# A nanobody interface with a Leuconostoc helix-turn-helix protein

An arginine projecting from a helix marked the binding site on the target, a helix-turn-helix domain-containing protein from Leuconostoc. The surrounding surface mixed tyrosines and leucines with charged side chains.

Target sequence: MNRLKELRLERGLTLKYMQLGTGINFTTLSKYENNIQQPKLETWELLADYFDVDPEYLVGWSDVKRKELISGTAKNVQQKSD

Starting nanobody (VHH, 119 residues): EVQLVESGGGVVQPGGSLRLSCAASGSVFSLKAAYWYRQAAGIERELIATINIRNTGIYVDSVKGRFTISRDNSENTMYLQMNSLRAEDTGLYYCAADRMTRYSAAMYWGQGTLVTVSS

Here is the predicted structure of the unmutated complex.
Amino acid sequence: MNRLKELRLERGLTLKYMQLGTGINFTTLSKYENNIQQPKLETWELLADYFDVDPEYLVGWSDVKRKELISGTAKNVQQKSD
Amino acid sequence: EVQLVESGGGVVQPGGSLRLSCAASGSVFSLKAAYWYRQAAGIERELIATINIRNTGIYVDSVKGRFTISRDNSENTMYLQMNSLRAEDTGLYYCAADRMTRYSAAMYWGQGTLVTVSS
Repeated sequence: MNRLKELRLERGLTLKYMQLGTGINFTTLSKYENNIQQPKLETWELLADYFDVDPEYLVGWSDVKRKELISGTAKNVQQKSD
Repeated sequence: EVQLVESGGGVVQPGGSLRLSCAASGSVFSLKAAYWYRQAAGIERELIATINIRNTGIYVDSVKGRFTISRDNSENTMYLQMNSLRAEDTGLYYCAADRMTRYSAAMYWGQGTLVTVSS
């Protein structure tokens, strides 16, 4: 079970607004967030980048939104550049 | 922290062309969706063009075929090329970009640049 709907609603976004930013039709986004259709890997990566989370968080494999590259706490919003 | 600054507005005759620029301080345009809005007197601000995360331009019907949105990743700048300008294109033009973090969504806004189309 993926986190697409959760992430969208947390940010107060509509599916049509996400269509503007992602280029993915809002009906396709609906199918993705309701587990009716599965996106390809590259689409998962695009959506993860859109929300600024790691792909494994988006697909529900992790509870950590974005892993830090620097040794330290995972709860901080610190991010090491590439 | 990102600041957006528009430039390139001015006075132009119908049928003319202008190129608007939106320069960003900070790292914003290479990875995010960005937008051009316009506001004419007495009208709500309207979205007219989007450059999405896949670098594709999307336009409202009233500007489609006449306006082109683009960006230059190396200069952190977004552009709006405006051709075949009409009197109804007169207004204050704003650039905007998504401020999408792992925790929230909001928008960065510029202050606007004025475009006047008159004979």

All structures and effects described here came from computation, and none was measured in an experiment. Each mutant was compared with the parent, meaning the best design up to that point. Numbering runs sequentially along each chain and follows no antibody scheme.

## CDR3 beside the target's charged loop

The replacement R102H was predicted to be neutral, and the parent was kept. Binder His102 preserved the backbone hydrogen bonds to target Arg11, Asp52 and Lys65, giving up arginine's contacts with Arg66 and resting against Asp52 instead. This suggested that the position worked mainly through its backbone.

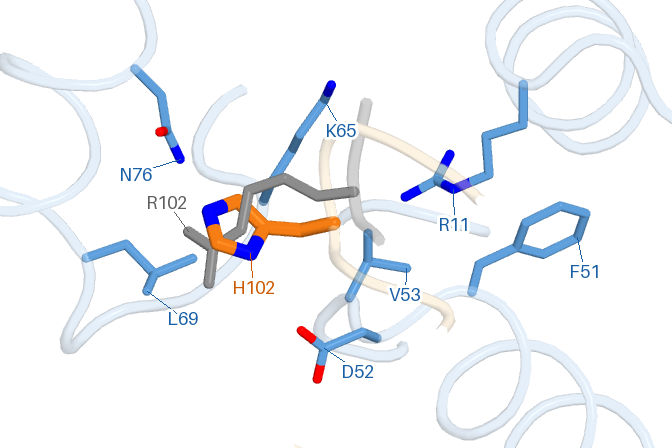
R102H, with the old side chain in gray, the new one in orange and target residues, including Arg11, Asp52 and Lys65, in blue. Each close-up shows one of several predicted models, with close polar atoms joined by dashes; the text follows the consensus of the predictions, so the two can differ.

## CDR2 against the helices

R54Y was predicted to destabilize the complex severely and was set aside. Binder Arg54 had lain against target Leu46, whereas the mutant could not be placed reliably on the target. A rigid ring may have fitted poorly where a flexible chain could bend.

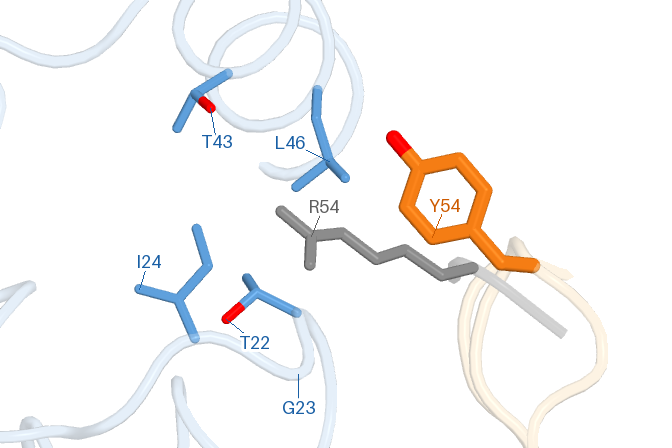
R54Y laid onto the parent's pose, near target Thr22, Thr43 and Leu46.

T50I was predicted to be strongly deleterious. Binder Thr50 had touched target Leu20, but with isoleucine no dependable binding geometry emerged. Although a leucine neighbour might seem to invite a more hydrophobic partner, the position may have needed threonine's smaller size or its hydroxyl.

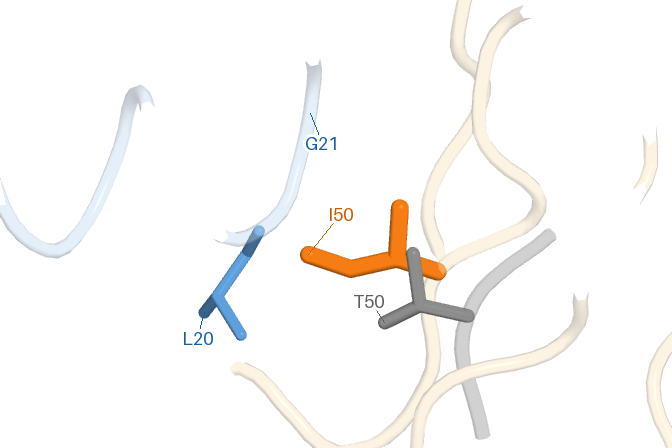
T50I beside target Leu20 and Gly21.

## The patch around target Tyr50 and Leu13

M100I was predicted to stabilize the complex, and this mutant became the parent. In CDR3, Met100 had reached target Arg11, Leu13, Tyr50 and Phe51, while Ile100 touched only the two aromatic residues. Nearby, binder Ala105 gained contact with target Leu13.

Binder Arg102 also changed its bonding. It gained a main-chain hydrogen bond with the backbone of target Phe51 and a salt bridge with Asp52, while losing hydrogen bonds to Asp52 and Arg66. The compact, branched isoleucine may have seated the whole loop better despite its shorter reach.

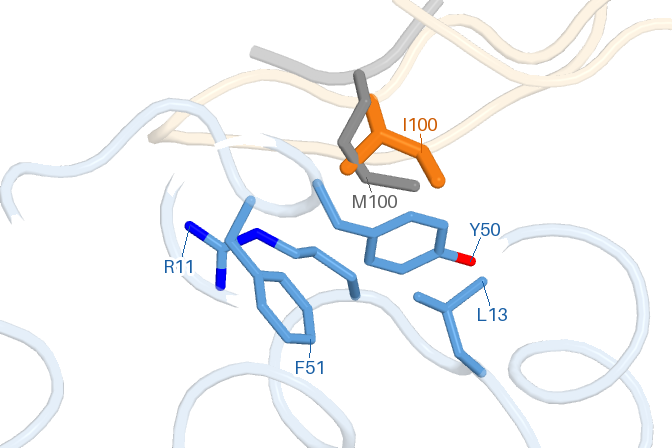
M100I among target Arg11, Leu13, Tyr50 and Phe51.

In CDR1, K32I was predicted to be deleterious. Both side chains leaned on target Tyr50, but only lysine could donate a hydrogen bond to the backbone of target Asp49. Binder Ala105 also lost target Leu13, and a restored bond from the binder's Arg102 backbone to target Asp52 apparently did not compensate.

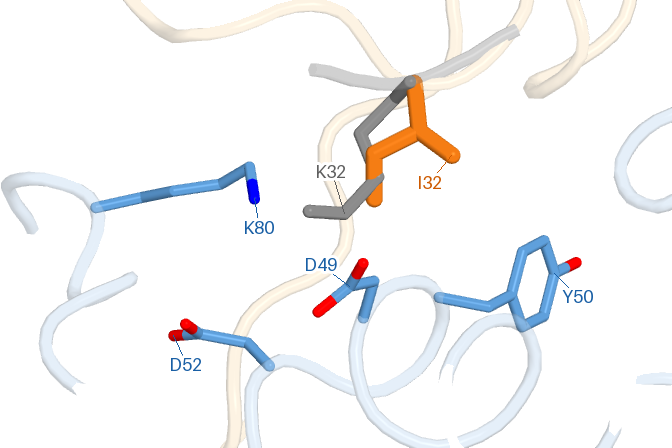
K32I near target Asp49, Tyr50 and Asp52.

The prediction for A105S was a less stable complex, so alanine stayed. Binder Ser105 remained against target Arg11 and added a hydrogen bond to its backbone, but lost alanine's contact with Leu13. A hydroxyl must shed water to enter an interface, and the new bond may not have repaid that cost.

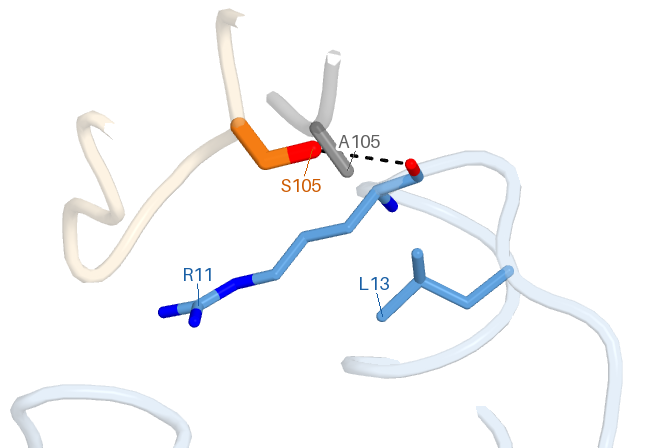
A105S beside target Arg11 and Leu13.

## CDR2 and the target's leucines

T50Y was predicted to destabilize the complex greatly. Binder Tyr50 met target Leu20 just as threonine had, so the contacts alone did not explain the result. Together with the isoleucine mutant, it suggested little tolerance for larger side chains here.

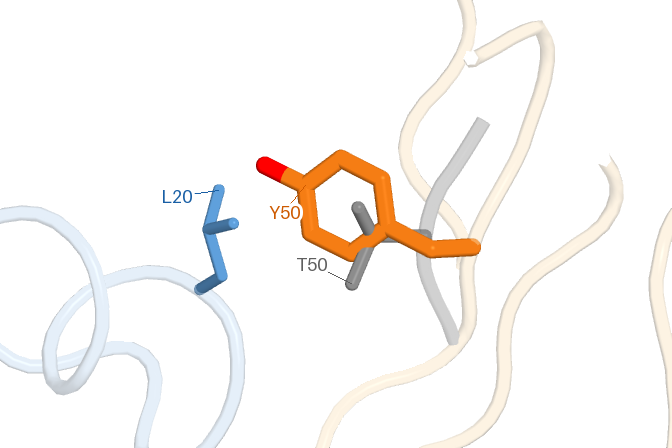
T50Y next to target Leu20.

R54K came out as neutral in the prediction, leaving Arg54 in the parent. Lysine maintained the contact with target Leu46. Both residues carry a positive charge on a flexible hydrocarbon stem, features that tyrosine lacked and that may have made them interchangeable.

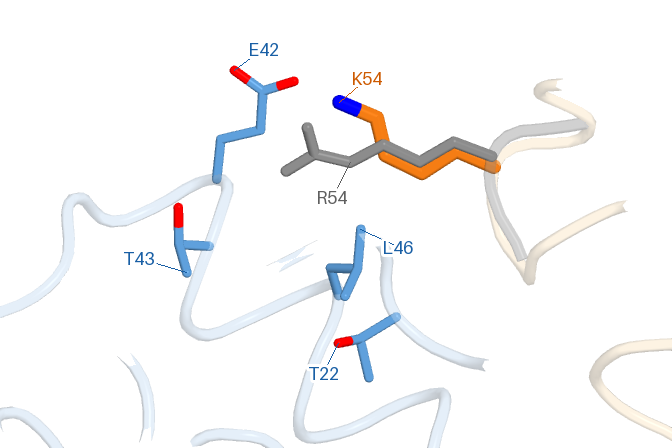
R54K with target Glu42, Thr43 and Leu46.

## CDR3 near target Lys65 and Tyr17

Y103D was predicted to be deleterious. Binder Tyr103 had only grazed target Arg11 and Lys65, whereas aspartate formed a salt bridge with Lys65. However, binder Arg102 lost its salt bridge to target Asp52, and binder Thr50 lost contact with target Leu20. An attractive local charge pair thus did not guarantee a better interface overall.

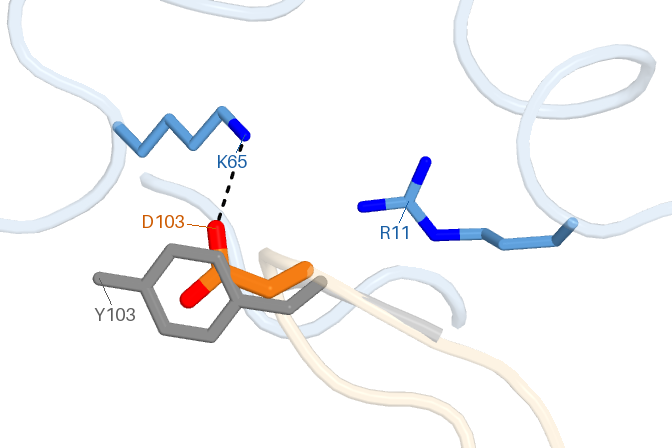
Y103D near target Arg11 and Lys65.

A large destabilization was predicted for D98Y. Binder Asp98 had both touched target Tyr17 and hydrogen-bonded to it, and the mutant had no trustworthy placement. A short carboxylate is a good acceptor for a tyrosine hydroxyl, an arrangement that a bulky ring probably could not reproduce.

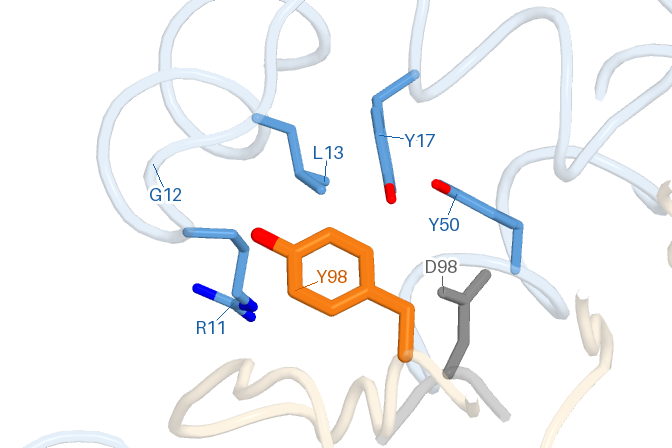
D98Y with target Arg11, Leu13 and Tyr17.

## CDR2 at target Gly21

I53T was predicted to be highly deleterious. Binder Ile53 had nestled among target Thr22, Leu46, Asp49 and Tyr50 while forming a backbone-to-backbone hydrogen bond with Gly21. The mutant's binding arrangement was too uncertain to interpret. Threonine is branched like isoleucine but smaller and polar, so hydrophobic bulk was probably what this position required.

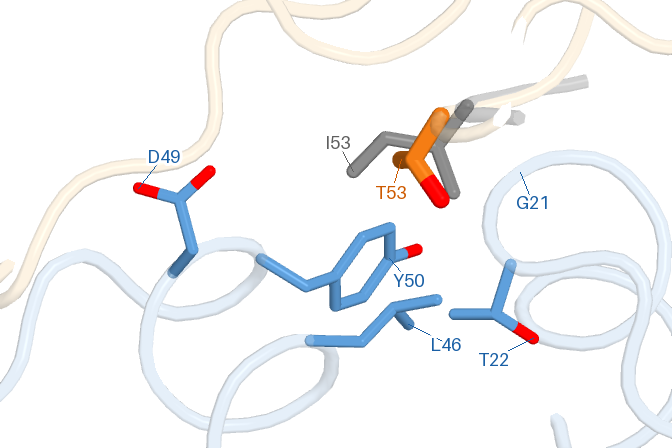
I53T among target Gly21, Thr22, Leu46, Asp49 and Tyr50.

## CDR3 between target Arg11 and Lys65

The double replacement T101N/R102Q was predicted to leave stability essentially unchanged and was not carried forward. The binder's backbone bonds to target Arg11, Phe51 and Lys65 persisted. Binder Asn101 added contact with target Asp52, while Gln102 lacked arginine's salt bridge to that residue and its contact with the like-charged target Arg66. Gains and losses may have cancelled, but the result agreed with R102H in pointing to the backbone.

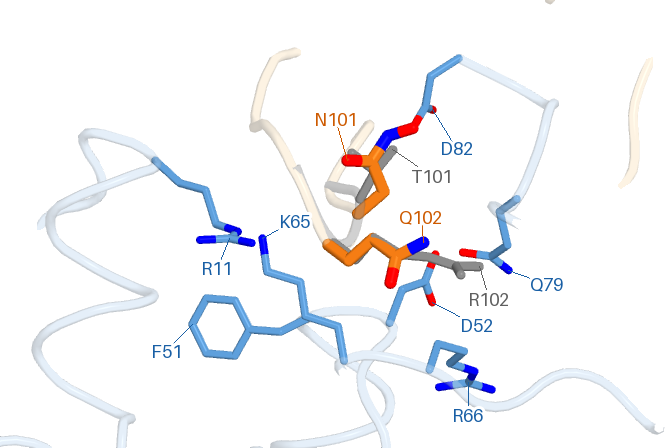
T101N/R102Q with target Arg11, Phe51, Asp52, Lys65 and Arg66.

Y103N was predicted to destabilize the complex. Binder Asn103 exchanged tyrosine's glancing contacts for a hydrogen bond to target Lys65. As with aspartate, a direct polar interaction with this lysine did not make up for removing the ring.

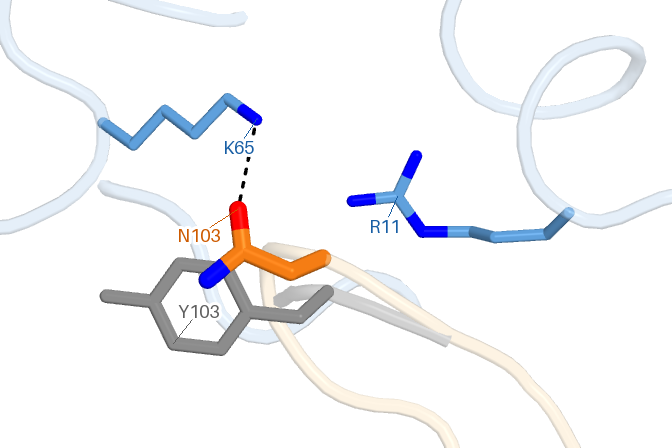
Y103N beside target Arg11 and Lys65.

For Y103M the predicted effect was also deleterious, and the parent retained tyrosine. Methionine only brushed target Arg11, and binder Arg102 lost its salt bridge with target Asp52 and its contact with Arg66. Since charged, polar and hydrophobic replacements all fared worse, binder Tyr103 may have supported the shape of CDR3, a role its sparse target contacts would not reveal.

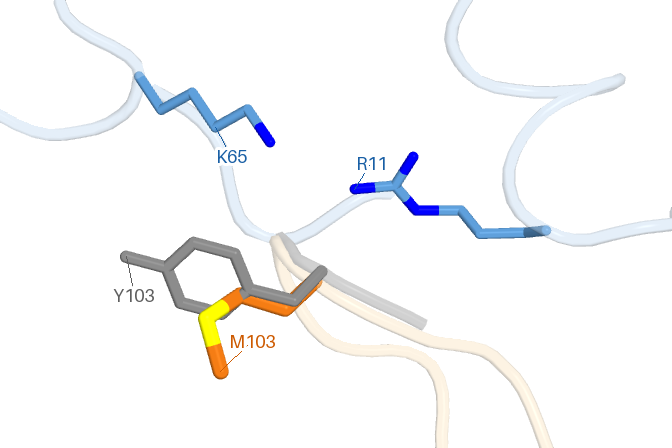
Y103M with target Arg11 and Lys65.

## CDR1 near target Tyr17 and Asp52

Y35F was predicted to be beneficial and joined M100I in the parent. Binder Tyr35 had contacted target Leu20, and Phe35 reached Tyr17 as well. Removing the hydroxyl may have let the ring settle better against these largely nonpolar neighbours.

Elsewhere, binder Ser30 gained a hydrogen bond to target Asp52, while binder Arg102 lost its salt bridge to that residue. Binder Ala33 and Ala105 lost contact with target Gly21 and Leu13, respectively. Those interactions were therefore apparently dispensable in this setting.

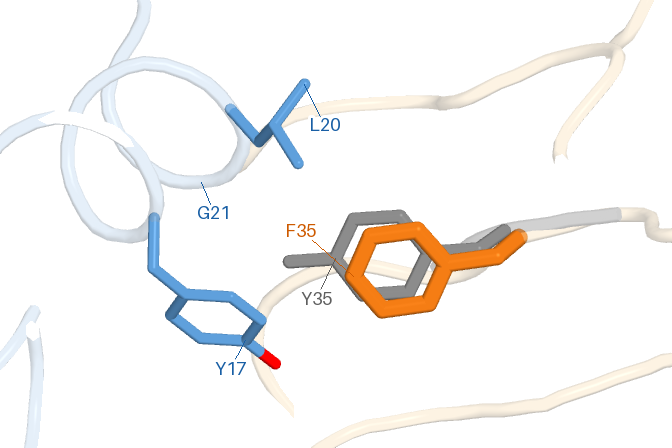
Y35F near target Tyr17, Leu20 and Gly21.

F29S/S30N was predicted to stabilize the complex, and both replacements were kept. Binder position 29 made no consistent target contact with either side chain. Binder Asn30 retained serine's hydrogen bond to target Asp52 and also pressed against it. Binder Arg102 recovered its salt bridge and backbone bond to the same aspartate, while binder Lys32 lost a hydrogen bond to the backbone of target Tyr50. Closer engagement of the aspartate was a plausible cause, but neither replacement was tested alone.

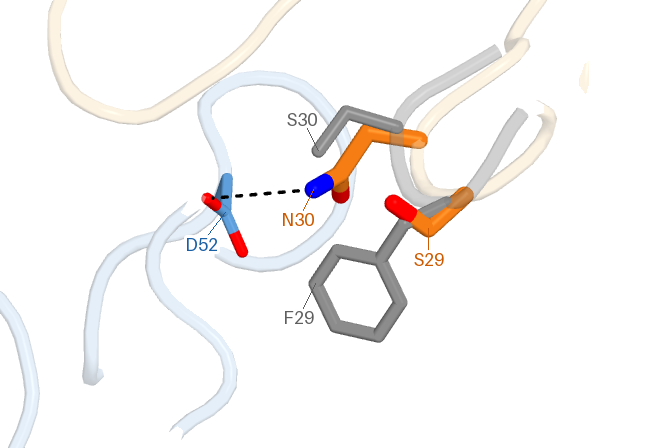
F29S/S30N with target Asp52.

## The whole interface

The best design of the series carried F29S/S30N/Y35F/M100I. It was predicted to form a far more stable complex than the starting nanobody, and its interface was modelled with confidence.

Final sequence: EVQLVESGGGVVQPGGSLRLSCAASGSVSNLKAAFWYRQAAGIERELIATINIRNTGIYVDSVKGRFTISRDNSENTMYLQMNSLRAEDTGLYYCAADRITRYSAAMYWGQGTLVTVSS

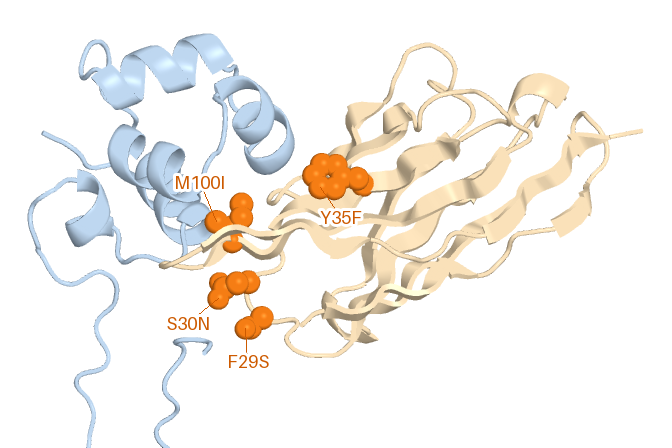
The final complex, with the target in pale blue, the binder in pale orange and the side chains that differ from the start as orange spheres.

## What the target asked of a binder

The predictions favored well-fitted hydrophobic side chains against the target's helices. Binder Ile53 lay by target Leu46 and Tyr50, binder Ile100 by target Tyr50 and Phe51, and binder Phe35 by target Tyr17 and Leu20. Small residues suited binder positions 50 and 105, where threonine and alanine were preferred, and either arginine or lysine served at 54.

Among polar contacts, they favored binder Asp98 bonding to target Tyr17 and binder Lys32 to the backbone of target Asp49. Binder Asn30, in company with Ser29, suited target Asp52. Binder positions 101 and 102 tolerated the side chains tried, with their backbone bonds to target Arg11 and Lys65 intact.

The predictions argued against enlarging binder position 50, placing tyrosine at 54 or 98, introducing a hydroxyl at 53 or 105, and giving up Lys32 or Tyr103. An added hydrogen bond or salt bridge was not enough by itself to improve predicted binding.